# Mutating a minibinder against a DUF447 family protein

Target, a DUF447 family protein: MILEGIVTSQNQQGELNIAPMGPVVNPEMSQFVLRPFQTSRTFSNLKETRCGVLHVVDDVLLLAKAAIGQLDELPETFPAEKIDGKVLQSACRWYEFEIESIDETAARTVMQATVVHQGRIRDYFGLNRAKHAVLEAAILATRTHLIEQSELEAQYQALAEIVKKTAGPHEETAFCLLEEYISKAYAEIKS

Starting minibinder, 86 residues: SEELKRLAQYLKAIDFTSPKVTIDDLETYARMAEEMIAKVRARSKSVLDNNPHDDESEENYQELMFLARKAKEEIAFREAGGHHHQ

This is the structural model for those sequences.
């Protein structure tokens, strides 16, 4: 099963990276398979330090900002318990993991990870269609280099209807941020 | 994207370390990948350093970048007098 979340990782200098990821997880949440691309900071950090933190989140504004590289201010964090790393205060649950093995024979790597500590900050909010629509919109926003502008905007139009019907202010803010981002990304090609 | 997929599949099937693959072949493979990468980049200047869960198109694009780098590394290795162990 793939669980959409946020992974925090550090380089050897302790510089924090915050990135969306969808690891393969088991029902016990004891072993993860992470599949970072070799071009990513997450790959470089996990290869270097062999540890990180997976977060279960319902904060879709944080997730959207992380997806498009617009975390201008570092979100509130606290130190991990077992590994050298940081936990996002806005998360629902977190899982501290260590990398057991890395297969880097392809661009998409395969990392086997074992959970060494877990904790809970608060309950997961629950199912909300606007939160899921923002997740889909954030994924699409990472693909402006692969999708024609008119095609991506058509998909955003369908997601906007779900947001209109079911969003609170937090989800509306996140979706508007993503709309502004894709518009700017495509406009920069034309300049 | 079909062109992108076909190129990625073609290059992925090639053993760049094979003695049957010449330096001229590796240079051609790197050029093919770089030309496709340039076409993809010309459509958008979006810069992302995270690993969202993705479909086949992103995976094929990332694979071309990886294979272009691997081809150039193999050229450099051979030009430095390197040999693959049996």

The binder met the target through the end of helix 2, a long loop and helix 3. Helix 2 lay against target H145, L146 and E148. The loop ran past target P20, F37, A67 and T142, and helix 3 covered the target loops at F37–T39 and T105–R108.

None of these binders was made or assayed, so all structures and outcomes are predictions. Each step mutated the best design so far, called the parent.

## Step 1: V47W and E58V

Binder loop residue V47 grazed target Y181, while E58 in helix 3 packed against target F37 and L146 and hydrogen-bonded to H145. With both mutations in place, the binder was predicted to underperform the parent. No reliable pose emerged, leaving no contacts to explain the loss, and the pair was dropped.

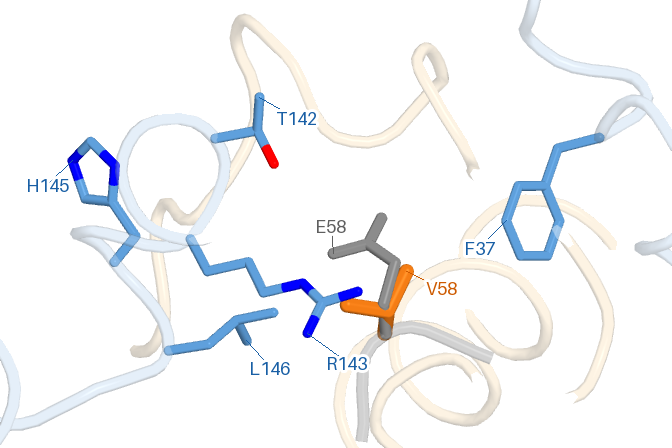
E58V near target F37, H145 and L146, with the old side chain gray, the new one orange and target residues blue. Throughout, dashed lines are the polar contacts of just the one model drawn; the description keeps to bonds found in a majority of the models.

## Step 2: E58I

The same binder glutamate, partner to target H145, was mutated alone. Scoring of E58I placed it below the parent in predicted binding. The pose was again uncertain. Isoleucine, like valine, is branched and cannot form a side-chain hydrogen bond, so this position may prefer a longer, polar residue.

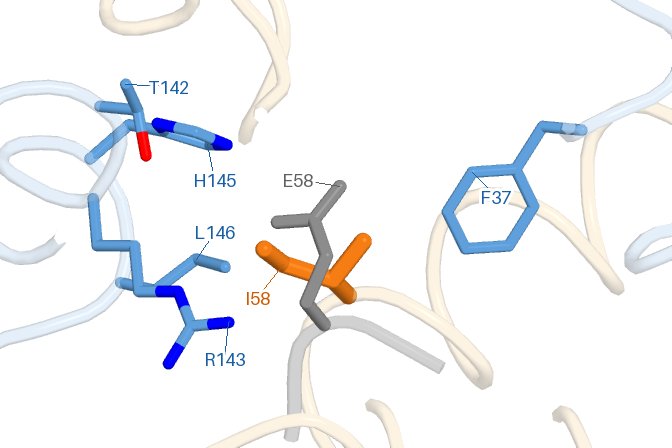
E58I beside target F37, H145 and L146.

## Step 3: A42Y, N51W and Q62L

Binder A42 in helix 2 brushed target I189, and loop residue N51 rested on target P36 and F37. Q62 in helix 3 contacted target F37 and hydrogen-bonded to T39. Scoring the trio suggested poorer predicted binding. The variant could not be placed confidently, and no single mutation could be blamed.

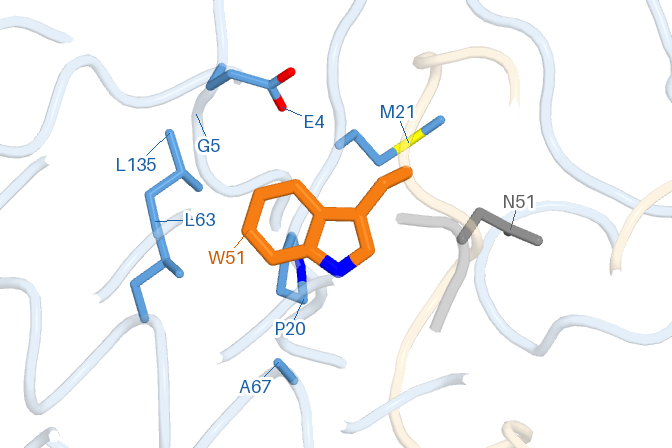
N51W near target P20, M21 and L135, with the variant laid onto the parent's pose.

## Step 4: P52L and D54P

In the binder loop, P52 hardly reached target T142, and D54 only skimmed target R108 and R143. With these mutations in place, the binder was predicted to outperform the parent by a wide margin, and both were kept.

L52 nestled against target P20, L135, A138 and I139, while P54 packed against target F37 and R108. Leucine probably buried a hydrophobic patch, and proline may have stiffened the loop, though their contributions were not separated.

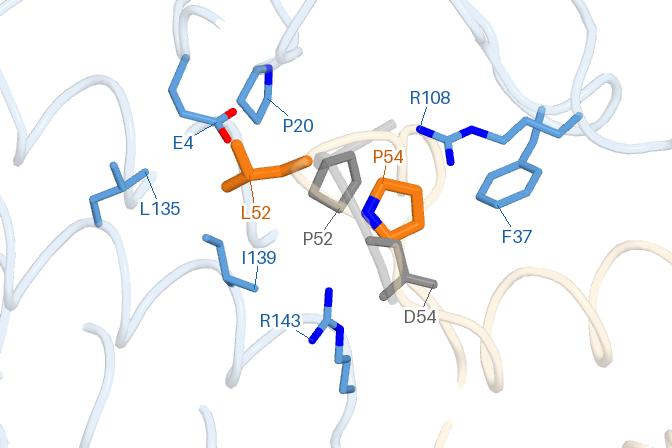
P52L and D54P among target P20, F37, R108, L135 and I139.

## Step 5: A42M, N51V and E63V

Binder A42 still brushed target I189. N51 now touched target M21 and P36 and hydrogen-bonded to S40 and the F37 backbone, while E63 in helix 3 bonded to the backbone of target A107. Scoring placed the variant's predicted binding far below the parent's.

M42 stayed marginal, V51 retained only target M21, and V63 scarcely met target A107. Lost hydrogen bonds were a plausible cause.

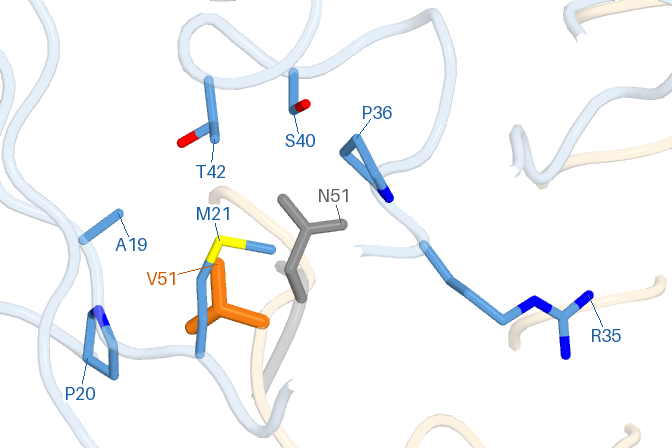
N51V near target M21, P36 and S40.

## Step 6: A42M

Binder A42, with its faint contact to target I189, was mutated alone. Scoring A42M suggested weaker modelled binding. Methionine gained no real contact, and binder S44 and N50 lost hydrogen bonds to target T144 and T142, respectively, so the effect may have been indirect. The smaller drop implied that A42M explained only part of step 5.

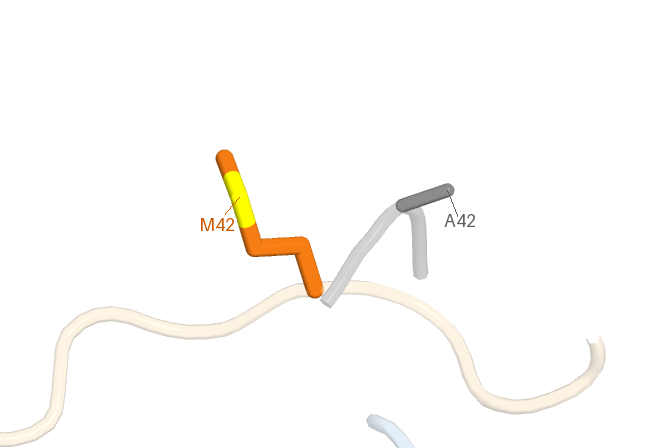
A42M, with no target residue close enough to be drawn.

## Step 7: S46N and E59D

Binder loop residue S46 lay against target H145, and E59 in helix 3 touched target F37 and formed a salt bridge with R108. With both mutations in place, the binder was expected to underperform the parent.

N46 hydrogen-bonded to target Y181 and D59 kept the bridge, but binder P54 lost its packing. The shorter aspartate might have held the bridge at the loop's expense.

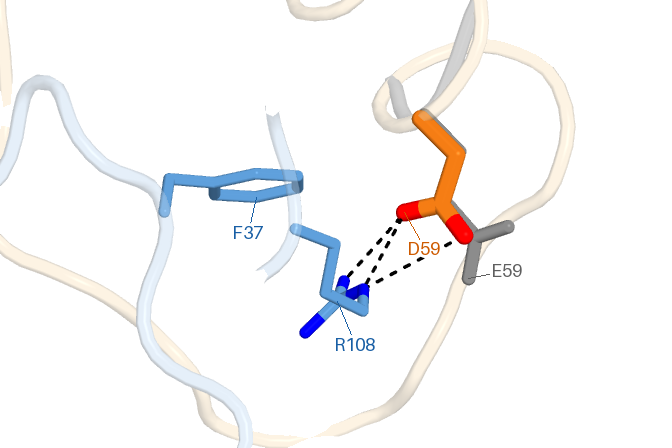
E59D beside target F37 and R108.

## Step 8: D49P, L52P and D55E

In the binder loop, D49 hydrogen-bonded to target N17, R41 and T42, L52 occupied the hydrophobic patch, and D55 formed a salt bridge with target R143. Scoring put this combination far below the parent in predicted binding.

E55 preserved the bridge, but P49 merely grazed target T39 and S40. P52 met target P20, M21 and G22 while giving up L135, A138 and I139. Uncovering that patch probably contributed.

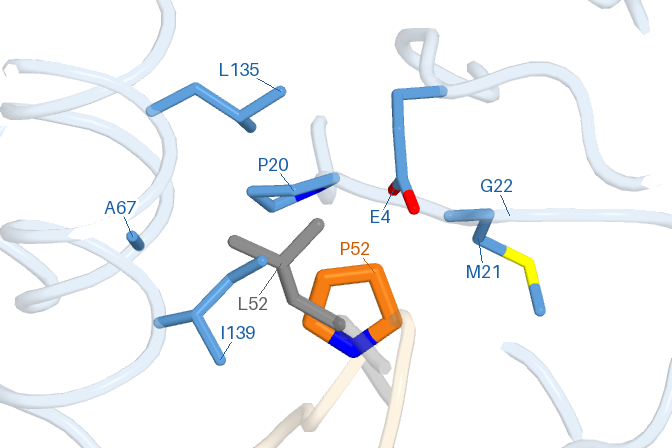
L52P near target P20, G22, L135 and I139.

## Step 9: D49V

Besides its hydrogen bonds, binder D49 packed against target A19 and R41. Scoring D49V suggested better predicted binding, and the variant became the parent.

V49 lay against target F37, T39 and S40, while binder R43 gained contacts with target Y186 and A187. Aspartate's hydrogen bonds may not have repaid the cost of removing water from its charge, a cost valine avoids.

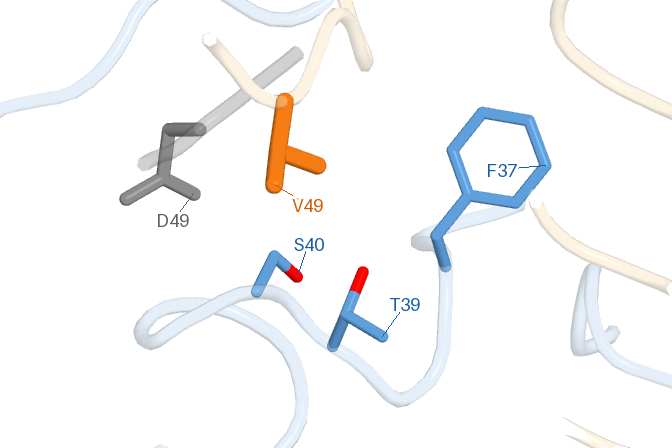
D49V beside target F37, T39 and S40, with the old binder laid onto the new pose.

## Step 10: H53R

Binder loop residue H53 touched target I139 and hydrogen-bonded through its backbone to target R143. With H53R in place, the binder was predicted to roughly match the parent, which was retained.

R53 kept both contacts and added salt bridges to target E4 and E136. Desolvation, or contacts lost at binder R43, may have cancelled their benefit.

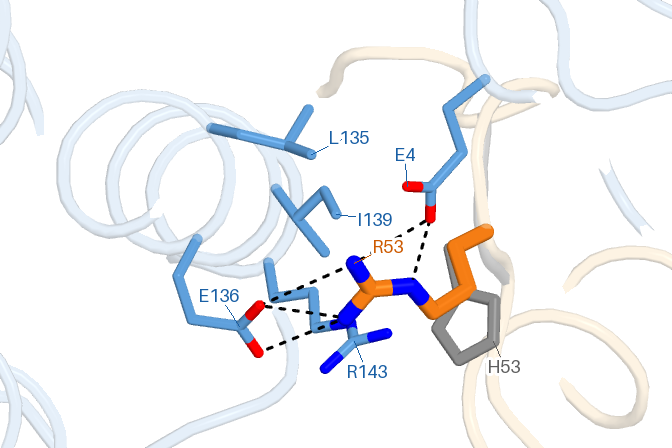
H53R among target E4, E136, I139 and R143.

## Step 11: R43G, L52P and Q62L

Binder R43 in helix 2 packed against target H145, I147 and Y186 and bonded to the L146 and A187 backbones. L52 touched target E4, P20, M21 and I139, and Q62 engaged target F37 and T39. Scoring placed the variant far below the parent in modelled binding.

No dependable pose was found. Each mutation removed an interface side chain, so the damage may have been cumulative.

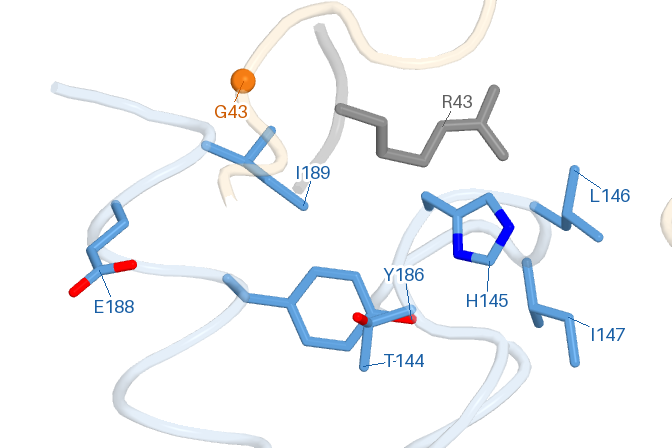
R43G near target H145, L146, I147 and Y186.

## Step 12: L52F, D55N and E63D

Binder L52 sat by target P20 and I139, D55 paired with target R143, and E63 bonded to target A107. Scoring these mutations suggested stronger predicted binding, and all three were carried forward.

F52 reached target E4, P20, L63, A67, L135, A138, I139 and T142. N55 still touched target R143 without the salt bridge, and D63 lost its hydrogen bond. Fuller occupation of the largely hydrophobic pocket was a likely explanation, although L52F was never tried alone.

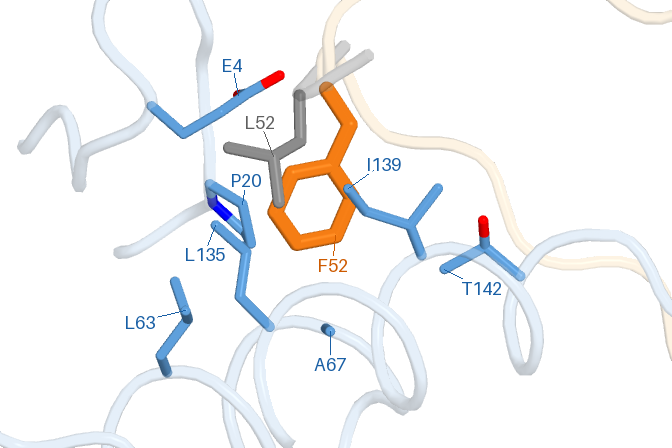
L52F among target P20, L63, A67, L135 and I139.

## Step 13: N51V

Binder N51 packed against target M21 and P36 and hydrogen-bonded to S40 and the G22 and F37 backbones. With N51V in place, the binder was predicted to fall far short of the parent.

V51 touched only target F37, and binder S44 lost bonds to the target backbone. This single mutation suggested that asparagine's amide anchored the loop, consistent with steps 3 and 5.

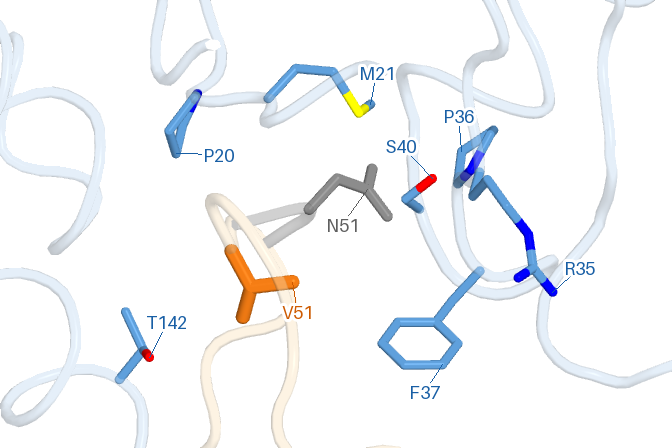
N51V beside target M21, P36, F37 and S40.

## Step 14: V40L, P54S and S57L

Binder V40 in helix 2 rested on target H145, P54 on target F37 and R108, and S57 in helix 3 on target L146. Scoring ranked the variant's predicted binding below the parent's.

S54 retained target F37 and hydrogen-bonded to R108, but both leucines made only glancing contacts. Poorly fitting bulk or a looser loop could have been responsible.

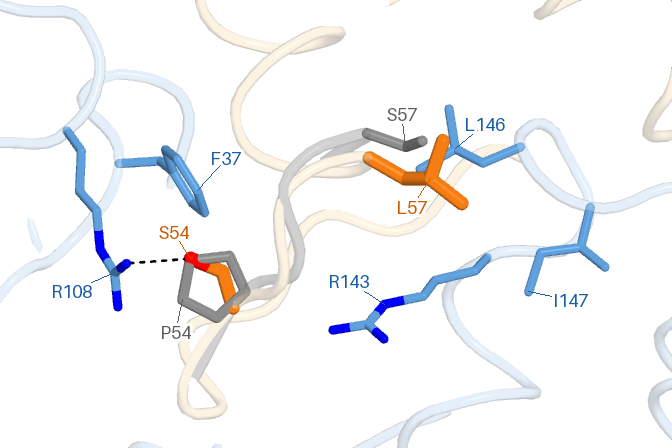
P54S and S57L near target F37, R108, L146 and I147.

## Step 15: P54E and S57W

Binder P54 again began against target F37 and R108, and S57 against target L146. Scoring the pair suggested much poorer predicted binding.

E54 gained a salt bridge to target R143 but left F37, while W57 found no new partner. The bridge apparently could not offset the loss of proline, the added bulk, or both.

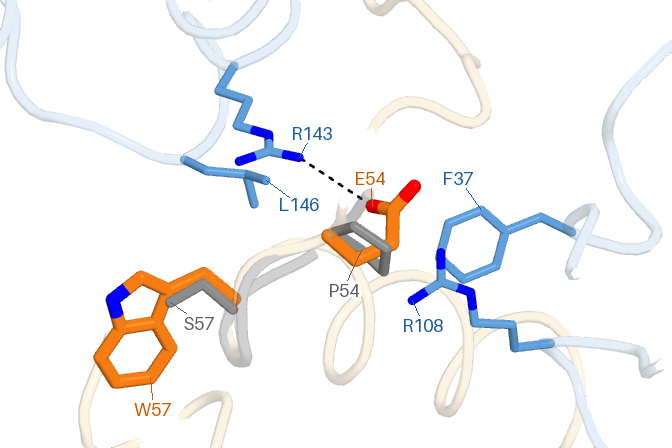
P54E and S57W beside target F37, R108, R143 and L146.

## Step 16: S46T and Q62F

Binder S46 lightly touched target T144, Y181 and A185, while Q62 contacted target F37 and hydrogen-bonded to T39. With both mutations in place, the binder was predicted to underperform the parent badly.

T46 bonded to target Y181, F62 kept only target F37, and binder S44 lost bonds to the target backbone. Losing the polar contact with target T39 or shifting the loop may have mattered.

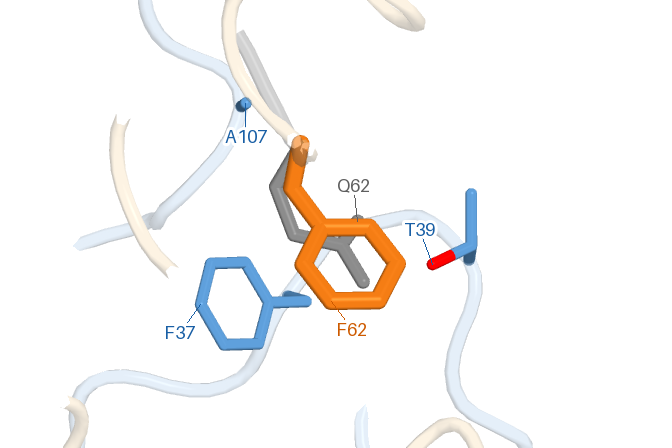
Q62F near target F37, T39 and A107.

## Step 17: S46W, P54Y and N55Q

Binder S46 sat loosely by target Y181, P54 lay on target F37 and R108, and N55 touched target R143. Scoring placed this variant far below the parent in computed binding.

W46 packed against target Y181, K184 and A185. Y54 traded proline's packing for a backbone hydrogen bond to target R143, and Q55 moved to target F37. The loop seemed to have rearranged at a cost exceeding any gain from tryptophan.

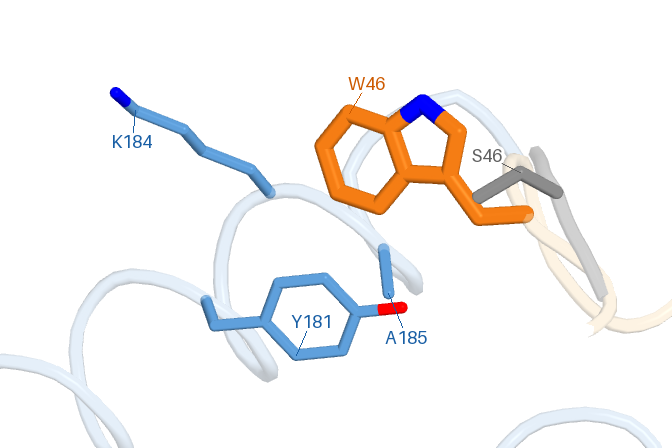
S46W beside target Y181, K184 and A185.

## The resulting design

The best design came from step 12 and was predicted to bind far better than the start. Relative to that sequence, it carried D49V, P52F, D54P, D55N and E63D.

Final sequence: SEELKRLAQYLKAIDFTSPKVTIDDLETYARMAEEMIAKVRARSKSVLVNNFHPNESEENYQDLMFLARKAKEEIAFREAGGHHHQ

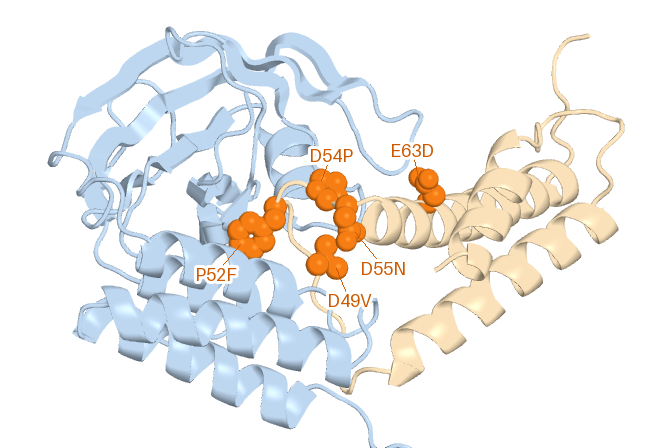
The final complex, with the target pale blue, the binder pale orange and side chains that differ from the start as orange spheres.

## What this target wants from a binder

The predictions favored an interface centered on the binder loop. Its preferred residues were a small nonpolar valine at 49, a hydrogen-bonding asparagine at 51, a large hydrophobe at 52 for the pocket around target L135 and I139, and proline at 54 against target F37 and R108. Single mutations supported the choices at 49 and 51, whereas those at 52 and 54 rested on combinations.

On the flanking helices, the favored designs kept long polar side chains: R43 along target H145–E148, E58 by target F37 and L146, E59 opposite target R108, and Q62 bonded to target T39.

The predictions argued against nonpolar replacements at binder 51, 58 and 62, proline at 52, loss of proline at 54, and extra bulk at 42, 46 and 57, although most of these were tried only in groups. Extra salt bridges at 53 brought no predicted gain.